Q: What are the sequences of the target, phosphohistidine phosphatase SixA from a Chloroflexota bacterium, and the starting minibinder?

Target: MNLYILRHGIAADRDSREYPDDDLRPLTGRGIDRMRRQVAGMNAIGIAPDVIITSPLARAAQTADIVQHGLESPPRKVSSTALVPESHPNEILHEIAAYHSAIADVMVVGHEPHLSNLVAYALTGSIADIIKIKKGALCKLSIDSANMPERARLLWALTPRHMLRMA

Starting binder: MRPMSEYEEAFEELLEQSAPLAERVVRARAAAGLGEGEEEARTLLRSRRELIARFRRRFAARERRRRRRR

Here is the predicted structure of the unmutated complex.
Amino acid sequence: MNLYILRHGIAADRDSREYPDDDLRPLTGRGIDRMRRQVAGMNAIGIAPDVIITSPLARAAQTADIVQHGLESPPRKVSSTALVPESHPNEILHEIAAYHSAIADVMVVGHEPHLSNLVAYALTGSIADIIKIKKGALCKLSIDSANMPERARLLWALTPRHMLRMA
Amino acid sequence: MRPMSEYEEAFEELLEQSAPLAERVVRARAAAGLGEGEEEARTLLRSRRELIARFRRRFAARERRRRRRR
Repeated sequence: MNLYILRHGIAADRDSREYPDDDLRPLTGRGIDRMRRQVAGMNAIGIAPDVIITSPLARAAQTADIVQHGLESPPRKVSSTALVPESHPNEILHEIAAYHSAIADVMVVGHEPHLSNLVAYALTGSIADIIKIKKGALCKLSIDSANMPERARLLWALTPRHMLRMA
Repeated sequence: MRPMSEYEEAFEELLEQSAPLAERVVRARAAAGLGEGEEEARTLLRSRRELIARFRRRFAARERRRRRRR
């Protein structure tokens, strides 16, 4: 199985007056525009997940919506609390392991530090300092839930700049 | 569309950044008792090359469609 790991785009600044519920803090207009251009870069390299699983937090859900509608082969999209910032990497990996073998490509949309911890956990079985994932950055892993971490591989990591340059 | 030459700098940057990332992955996996650092490095390099090759094929296909329609 291929696992695409996407951090949400550029979000509004933390401001307890404007966004008292941080879960509702949205992407900025610039963040929306950049993510749309990044999706053009994703199309240029033929990214085509079968499903997007997104954190329910507004900034992640908006990112997932932009990707879903902008990909040349639009995927199904579902929400999971296994991708909120407070979750342990095991939760989303367990959820992914329950998918049928016909599901070859999964994209998850989430937050730091959870996504960096997810990469490290998939590759090593523990939390380790391997990679930092910028807002809008995208990683690709090959995983085998029956043989993880032994058979897990990092295939590539793209910054927003890489995707914009390919657009 | 932009000419292919305008993308080449982005590809060089991507390939140049691959080695430090591969080293971090190899080190972290070795610390966890997982072997085969050579296989890890080869996989990362191959996957980057495959990504660039896929871009080039898709770029060529888009150019052929544009010329036929326009």

A: All structures and outcomes discussed here are computed, not measured.

Q: What do Y7→L, L34→E and E39→Y do to the starting binder?

A: This mutant is predicted to bind more weakly, so the start remains the reference. Binder loop residue L34 rests against target T124, P149 and E150, whereas glutamate only grazes T124. L7 keeps tyrosine's partners, and Y39 gains contact with target R153. Lost loop packing may be responsible, though no substitution is isolated.

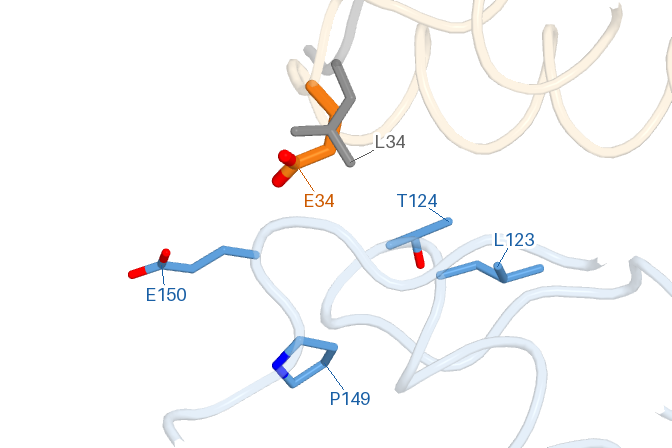
Binder L34→E near target T124, P149 and E150, with the old side chain gray, the new one orange and target residues blue. Each close-up shows one of several predicted models, with close polar atoms joined by dashes; some don't hold up in repeat predictions, and the text doesn't count them.

Q: What about E9→D in the first helix?

A: It is predicted to be neutral and is not kept. The shorter acid loses the salt bridge to target R165, suggesting that this pairing is dispensable.

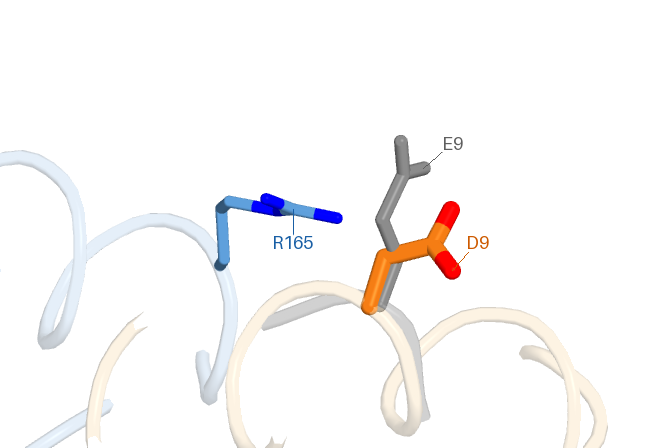
Binder E9→D beside target R165.

Q: How do R24→L, L34→E and R54→K fare together?

A: Predicted affinity is far lower. In the reference, R24 pairs with target D129 and hydrogen-bonds to the backbone there and at I130, which leucine's side chain cannot do. R54 bonds to the backbone of target I45 and G46. The model cannot place the mutant reliably, so its new contacts are unknown.

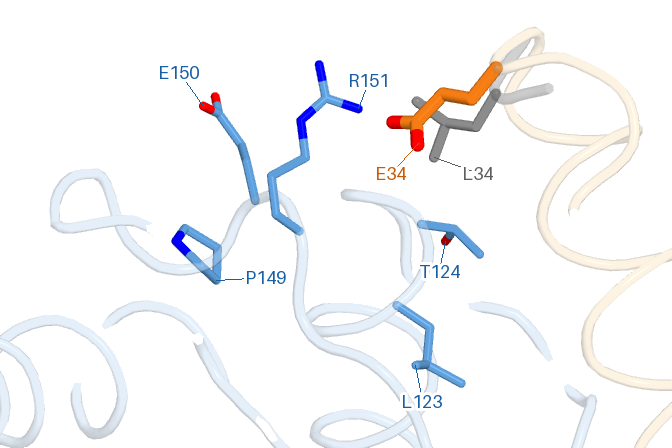
Binder L34→E near target T124, P149 and E150.

Q: And R2→Y, L14→K and L21→M?

A: This mutant is much less likely to bind, by the model, and has no dependable pose. Originally, R2 bonds to the target's C-terminal backbone, L14 lies against target L158 and H162, and L21 against I131 and L154. Burying lysine's charge at 14 could be costly, but the other substitutions may contribute.

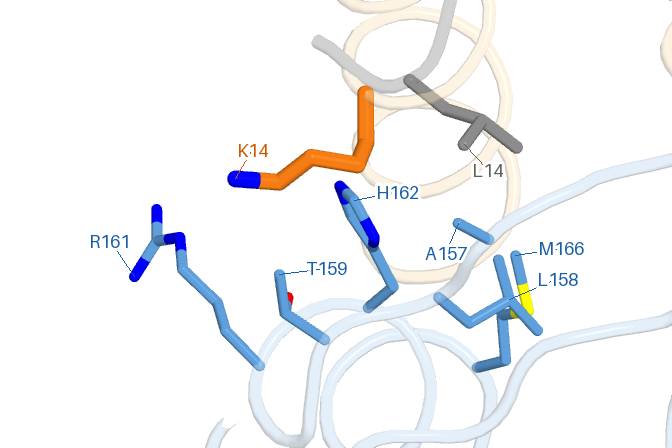
Binder L14→K, laid onto the earlier design's pose, near target L158 and H162.

Q: What happens with E9→R, V25→T and F55→M?

A: The combination is predicted to be severely damaging. R9 puts a positive charge beside target R165, and the more polar T25 loosens valine's packing on target L123 and L154. In the second helix, F55 spans target A44, I45 and M166, while methionine retains only M166. Any of these could hurt.

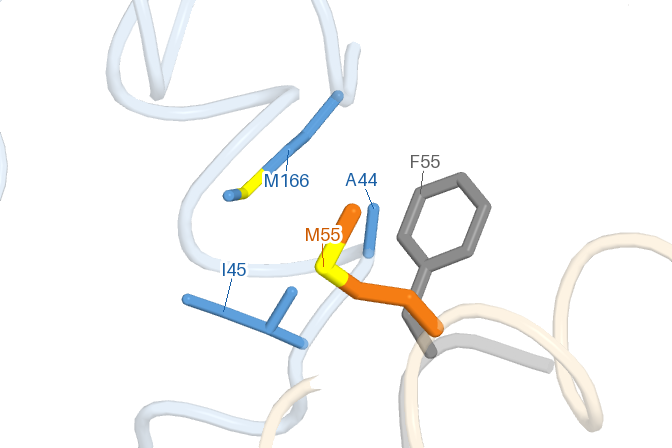
Binder F55→M near target A44, I45 and M166.

Q: What does F55→A do alone?

A: It is predicted to bind far more weakly. Alanine scarcely reaches target A44 and I45 and loses M166, while binder L51 loses contact with target L158. The ring apparently fills a hydrophobic patch that a methyl group leaves open.

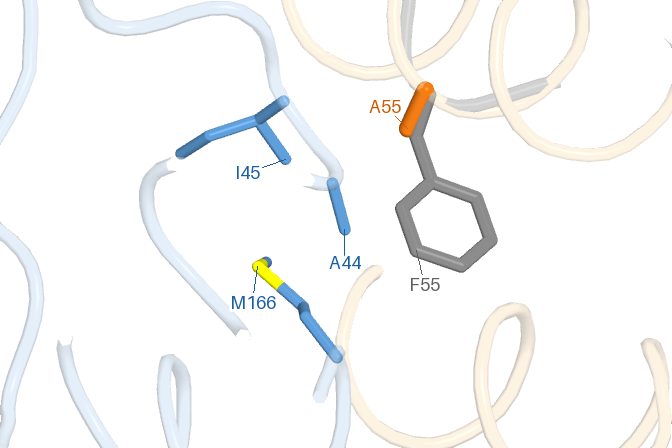
Binder F55→A near target A44, I45 and M166.

Q: How does R48→T fare?

A: It is predicted to bind more tightly, and this mutant becomes the reference. Arginine lies against target W156, whereas threonine only brushes L155 and W156. Elsewhere, binder Q17 gains a bond to the backbone of target A157, and R24 settles against target I130. Removing a long, charged side chain may improve the fit, though the local contacts do not explain the gain.

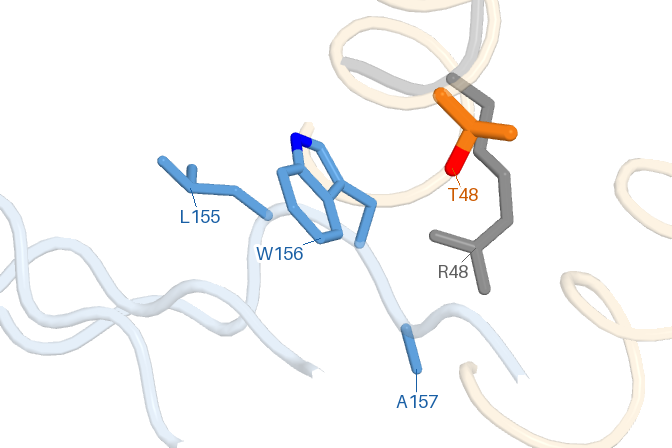
Binder R48→T beside target L155 and W156.

Q: With T48 in place, what do A10→L, E13→Q and R58→I do?

A: Together they are predicted to be neutral, and the reference stands. L10 extends alanine's contact with target R165 to H162 and M166, while Q13 loses the salt bridge to target R161. I58 packs against target A44 and I45 but gives up arginine's backbone bonds and its pairing with target E72, which binder R62 takes over. Gains and losses may cancel.

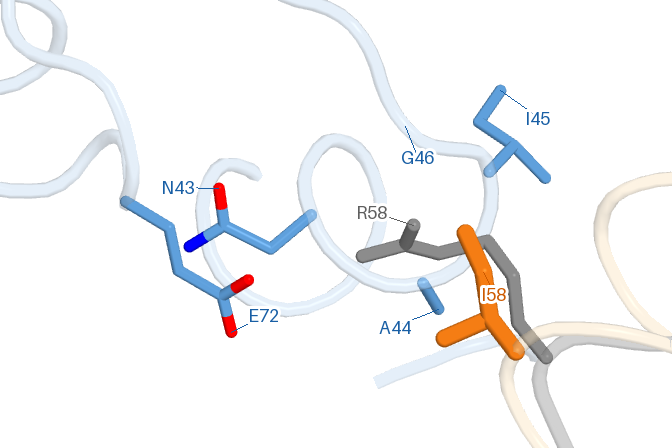
Binder R58→I near target N43, A44, I45 and E72.

Q: What about S47→V?

A: It is predicted to be deleterious. Both side chains touch target L155, but binder L51 loses target L158 while L44 gains target W156. Branched valine may nudge the helix out of position, although the contacts leave the cause uncertain.

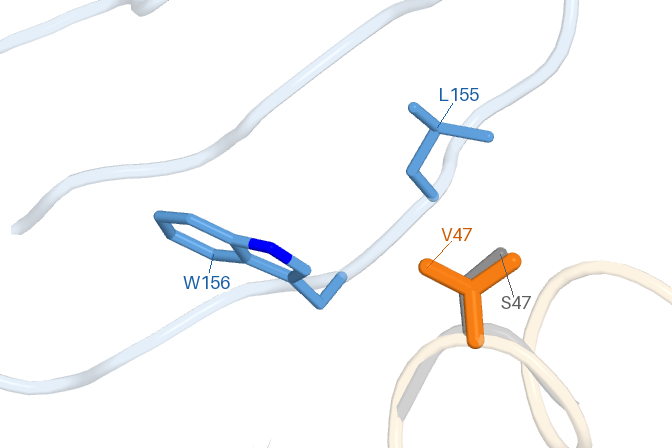
Binder S47→V beside target L155 and W156.

Q: And R29→Y?

A: Predicted affinity is about unchanged, so it is not adopted. Arginine bonds to the backbone of target L123, P149, E150 and A152, but sits near the like-charged R153. Tyrosine keeps the L123 bond and packs against target L123 and T124, while binder A32 and L34 lose contacts. The exchange appears even.

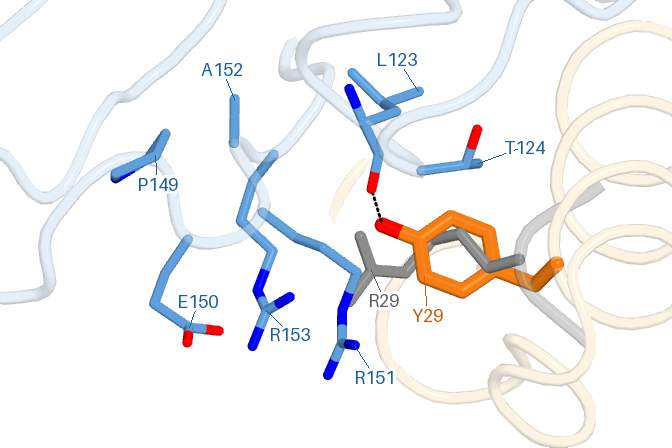
Binder R29→Y near target L123, T124 and R153.

Q: What does A10→V do?

A: It is predicted to be tolerated, with no gain. Valine adds contact with target H162 and M166, but binder F11 loses M166, so the packing may simply be redistributed.

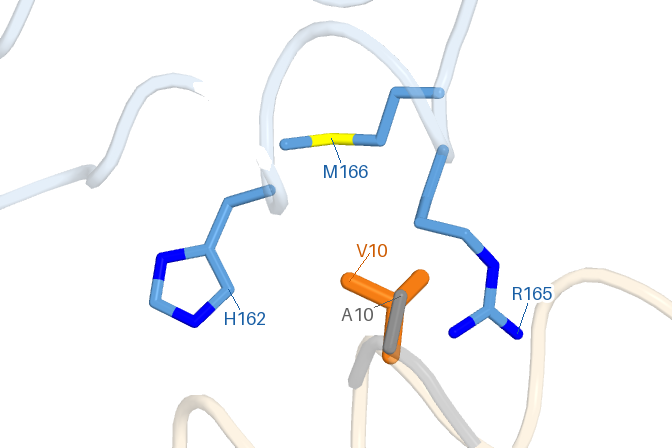
Binder A10→V near target H162, R165 and M166.

Q: How about R54→A?

A: The mutant is about as likely to bind as the reference, by the model. Arginine rests on target I45 and G46, while alanine makes only glancing contact, so this side chain seems to contribute little.

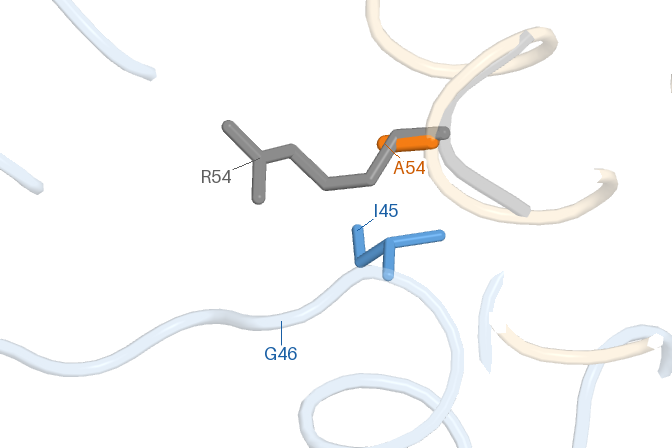
Binder R54→A beside target I45 and G46.

Q: What comes of L14→N, F55→H and R58→H?

A: Predicted affinity falls sharply. N14 bonds to target H162 and the A157 backbone but loses L158. H55 bonds to the backbone of target M166 but loses A44, and H58 forfeits the salt bridge to target E72. The new hydrogen bonds probably cannot repay the lost hydrophobic packing, though the substitutions cannot be separated.

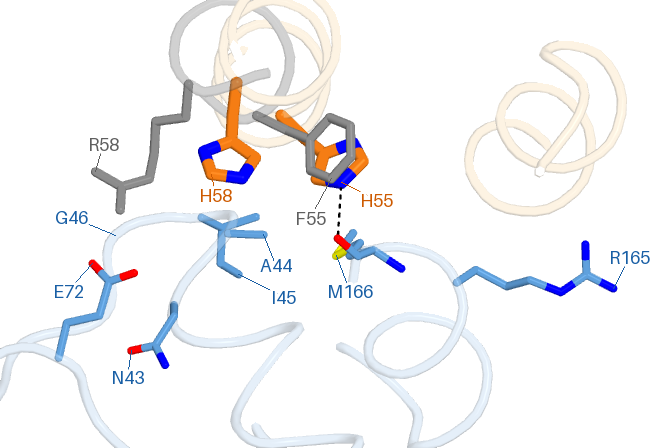
Binder F55→H and R58→H near target A44, I45, E72 and M166.

Q: And E13→D, V25→W and E40→Q?

A: The set is predicted to be neutral and is not carried forward. W25 extends valine's contact with target L154 to L123, I130 and R153, but binder R29 loses backbone bonds. D13 trades a salt bridge with target R161 for a bond to H162, and Q40 touches target R153 without the former charge pairing. The added bulk fits without evident benefit.

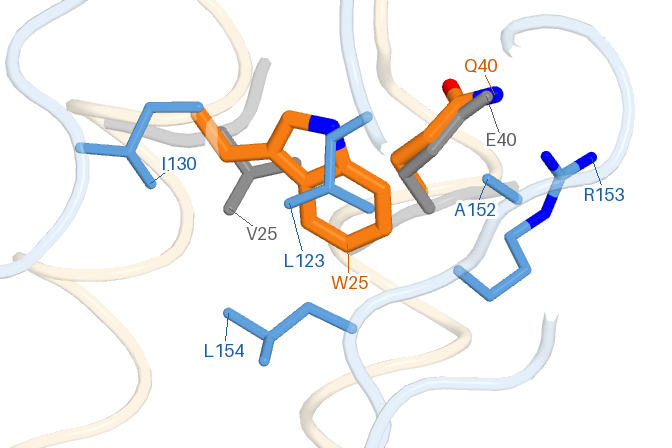
Binder V25→W and E40→Q near target L123, I130, R153 and L154.

Q: What does R2→K do near the binder's N-terminus?

A: Predicted affinity stays about the same. Lysine keeps the bond to the backbone of target R165 and drops the one to A167, which therefore looks optional.

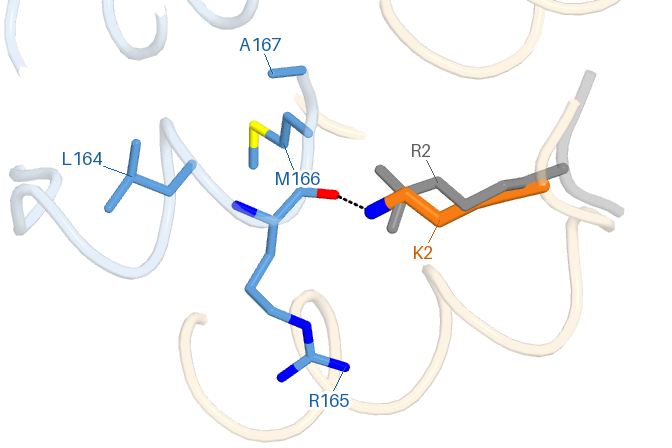
Binder R2→K beside target R165 and A167.

Q: How do F11→L, E13→K and E40→D fare?

A: They are predicted to be tolerated, leaving the reference unchanged. L11 largely withdraws from target M166, and K13 loses the pairing with target R161. D40 keeps the salt bridge to target R153 and adds one to R151, which may offset those losses.

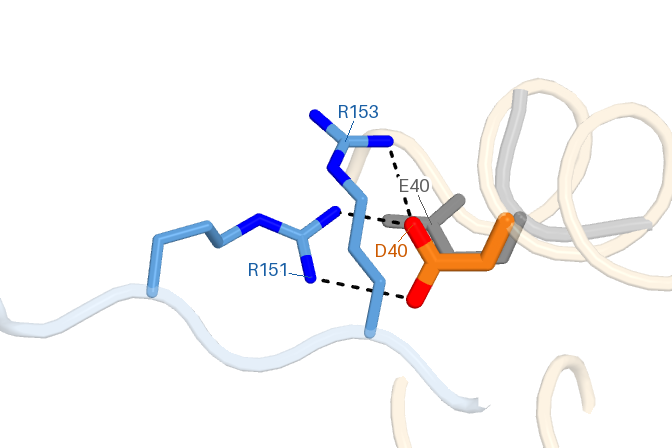
Binder E40→D beside target R151 and R153.

Q: What about A10→F, L44→M and F55→W?

A: This mutant is predicted to bind about as tightly as the reference, which stays. W55 preserves phenylalanine's contacts with target A44, I45 and M166 and adds a backbone bond to M166, consistent with a need for a large hydrophobic ring. F10 spreads onto target H162 and M166 as binder Y7 loses contacts, and M44 keeps target L154 but loses L155.

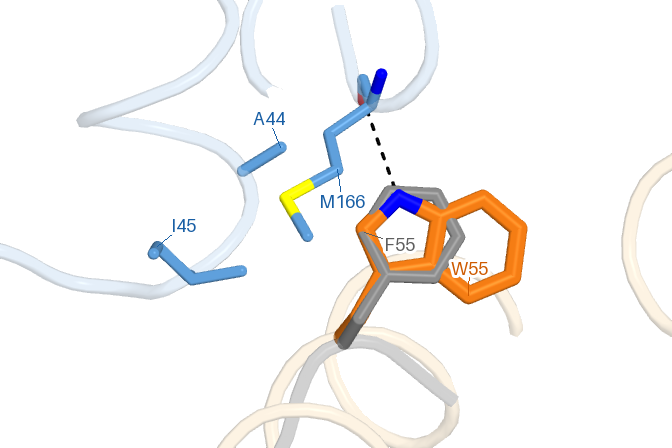
Binder F55→W near target A44, I45 and M166.

Q: What happens with Q17→D, R29→F and E40→A?

A: Predicted affinity is higher, and this mutant becomes the reference. D17 exchanges glutamine's bond to the target A157 backbone for one to target H162. F29 gives up arginine's backbone bonds, packs against target L123 and T124, and removes a positive charge near R153. A40 loses the salt bridge to target R153. Since tyrosine alone at 29 is neutral, the ring cannot be assumed to explain the gain, which belongs to the set.

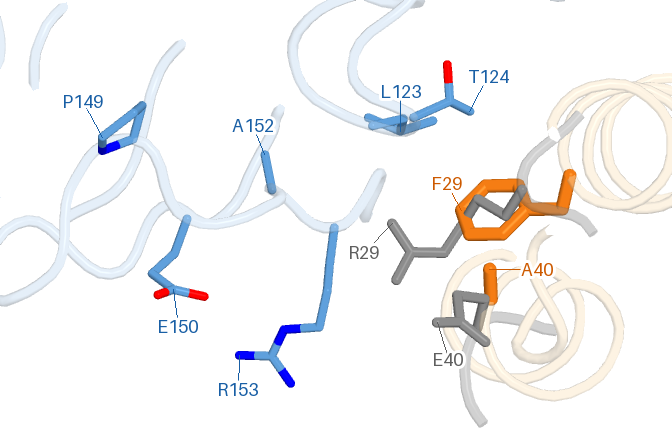
Binder R29→F and E40→A near target L123, T124 and R153.

Q: Which design is best overall?

A: The one carrying Q17→D, R29→F, E40→A and R48→T. It is predicted to bind far more tightly than the start, with a confidently modelled interface.

Final binder: MRPMSEYEEAFEELLEDSAPLAERVVRAFAAAGLGEGEEAARTLLRSTRELIARFRRRFAARERRRRRRR

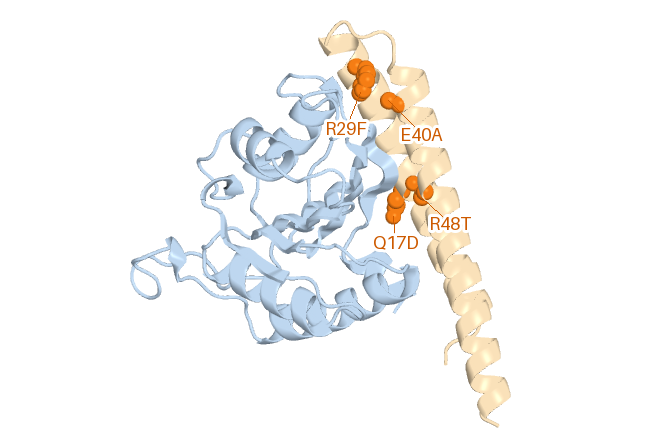
The final complex, with the target pale blue, the binder pale orange and side chains that differ from the start as orange spheres.

Q: What does this target want from a binder?

A: The predictions favor hydrophobic coverage of the target's L154 to L158 strand and the neighboring helices. The clearest requirement is a large hydrophobic ring at binder position 55, against target A44, I45 and M166. Phenylalanine is favored, tryptophan is tolerated in combination, and alanine is very costly. Binder leucines 14, 21, 34 and 51 supply further packing, although none is tested alone. Along the strand, small polar residues do better, with serine preferred to valine at 47 and threonine to arginine at 48.

Around this core, the best design sets binder F29 against target L123 and T124, D17 against H162, R24 against D129 and R58 against E72. Binder positions 2, 9, 10, 13 and 54 tolerate some change, and extra contacts alone do not ensure higher predicted affinity.

The predictions argue against shrinking position 55 or putting valine at 47. Less certainly, because the evidence comes from combined substitutions, they disfavor polar or charged replacements at binder positions 14, 25, 34 and 55, leucine at 24, and a positive charge at 9 facing target R165.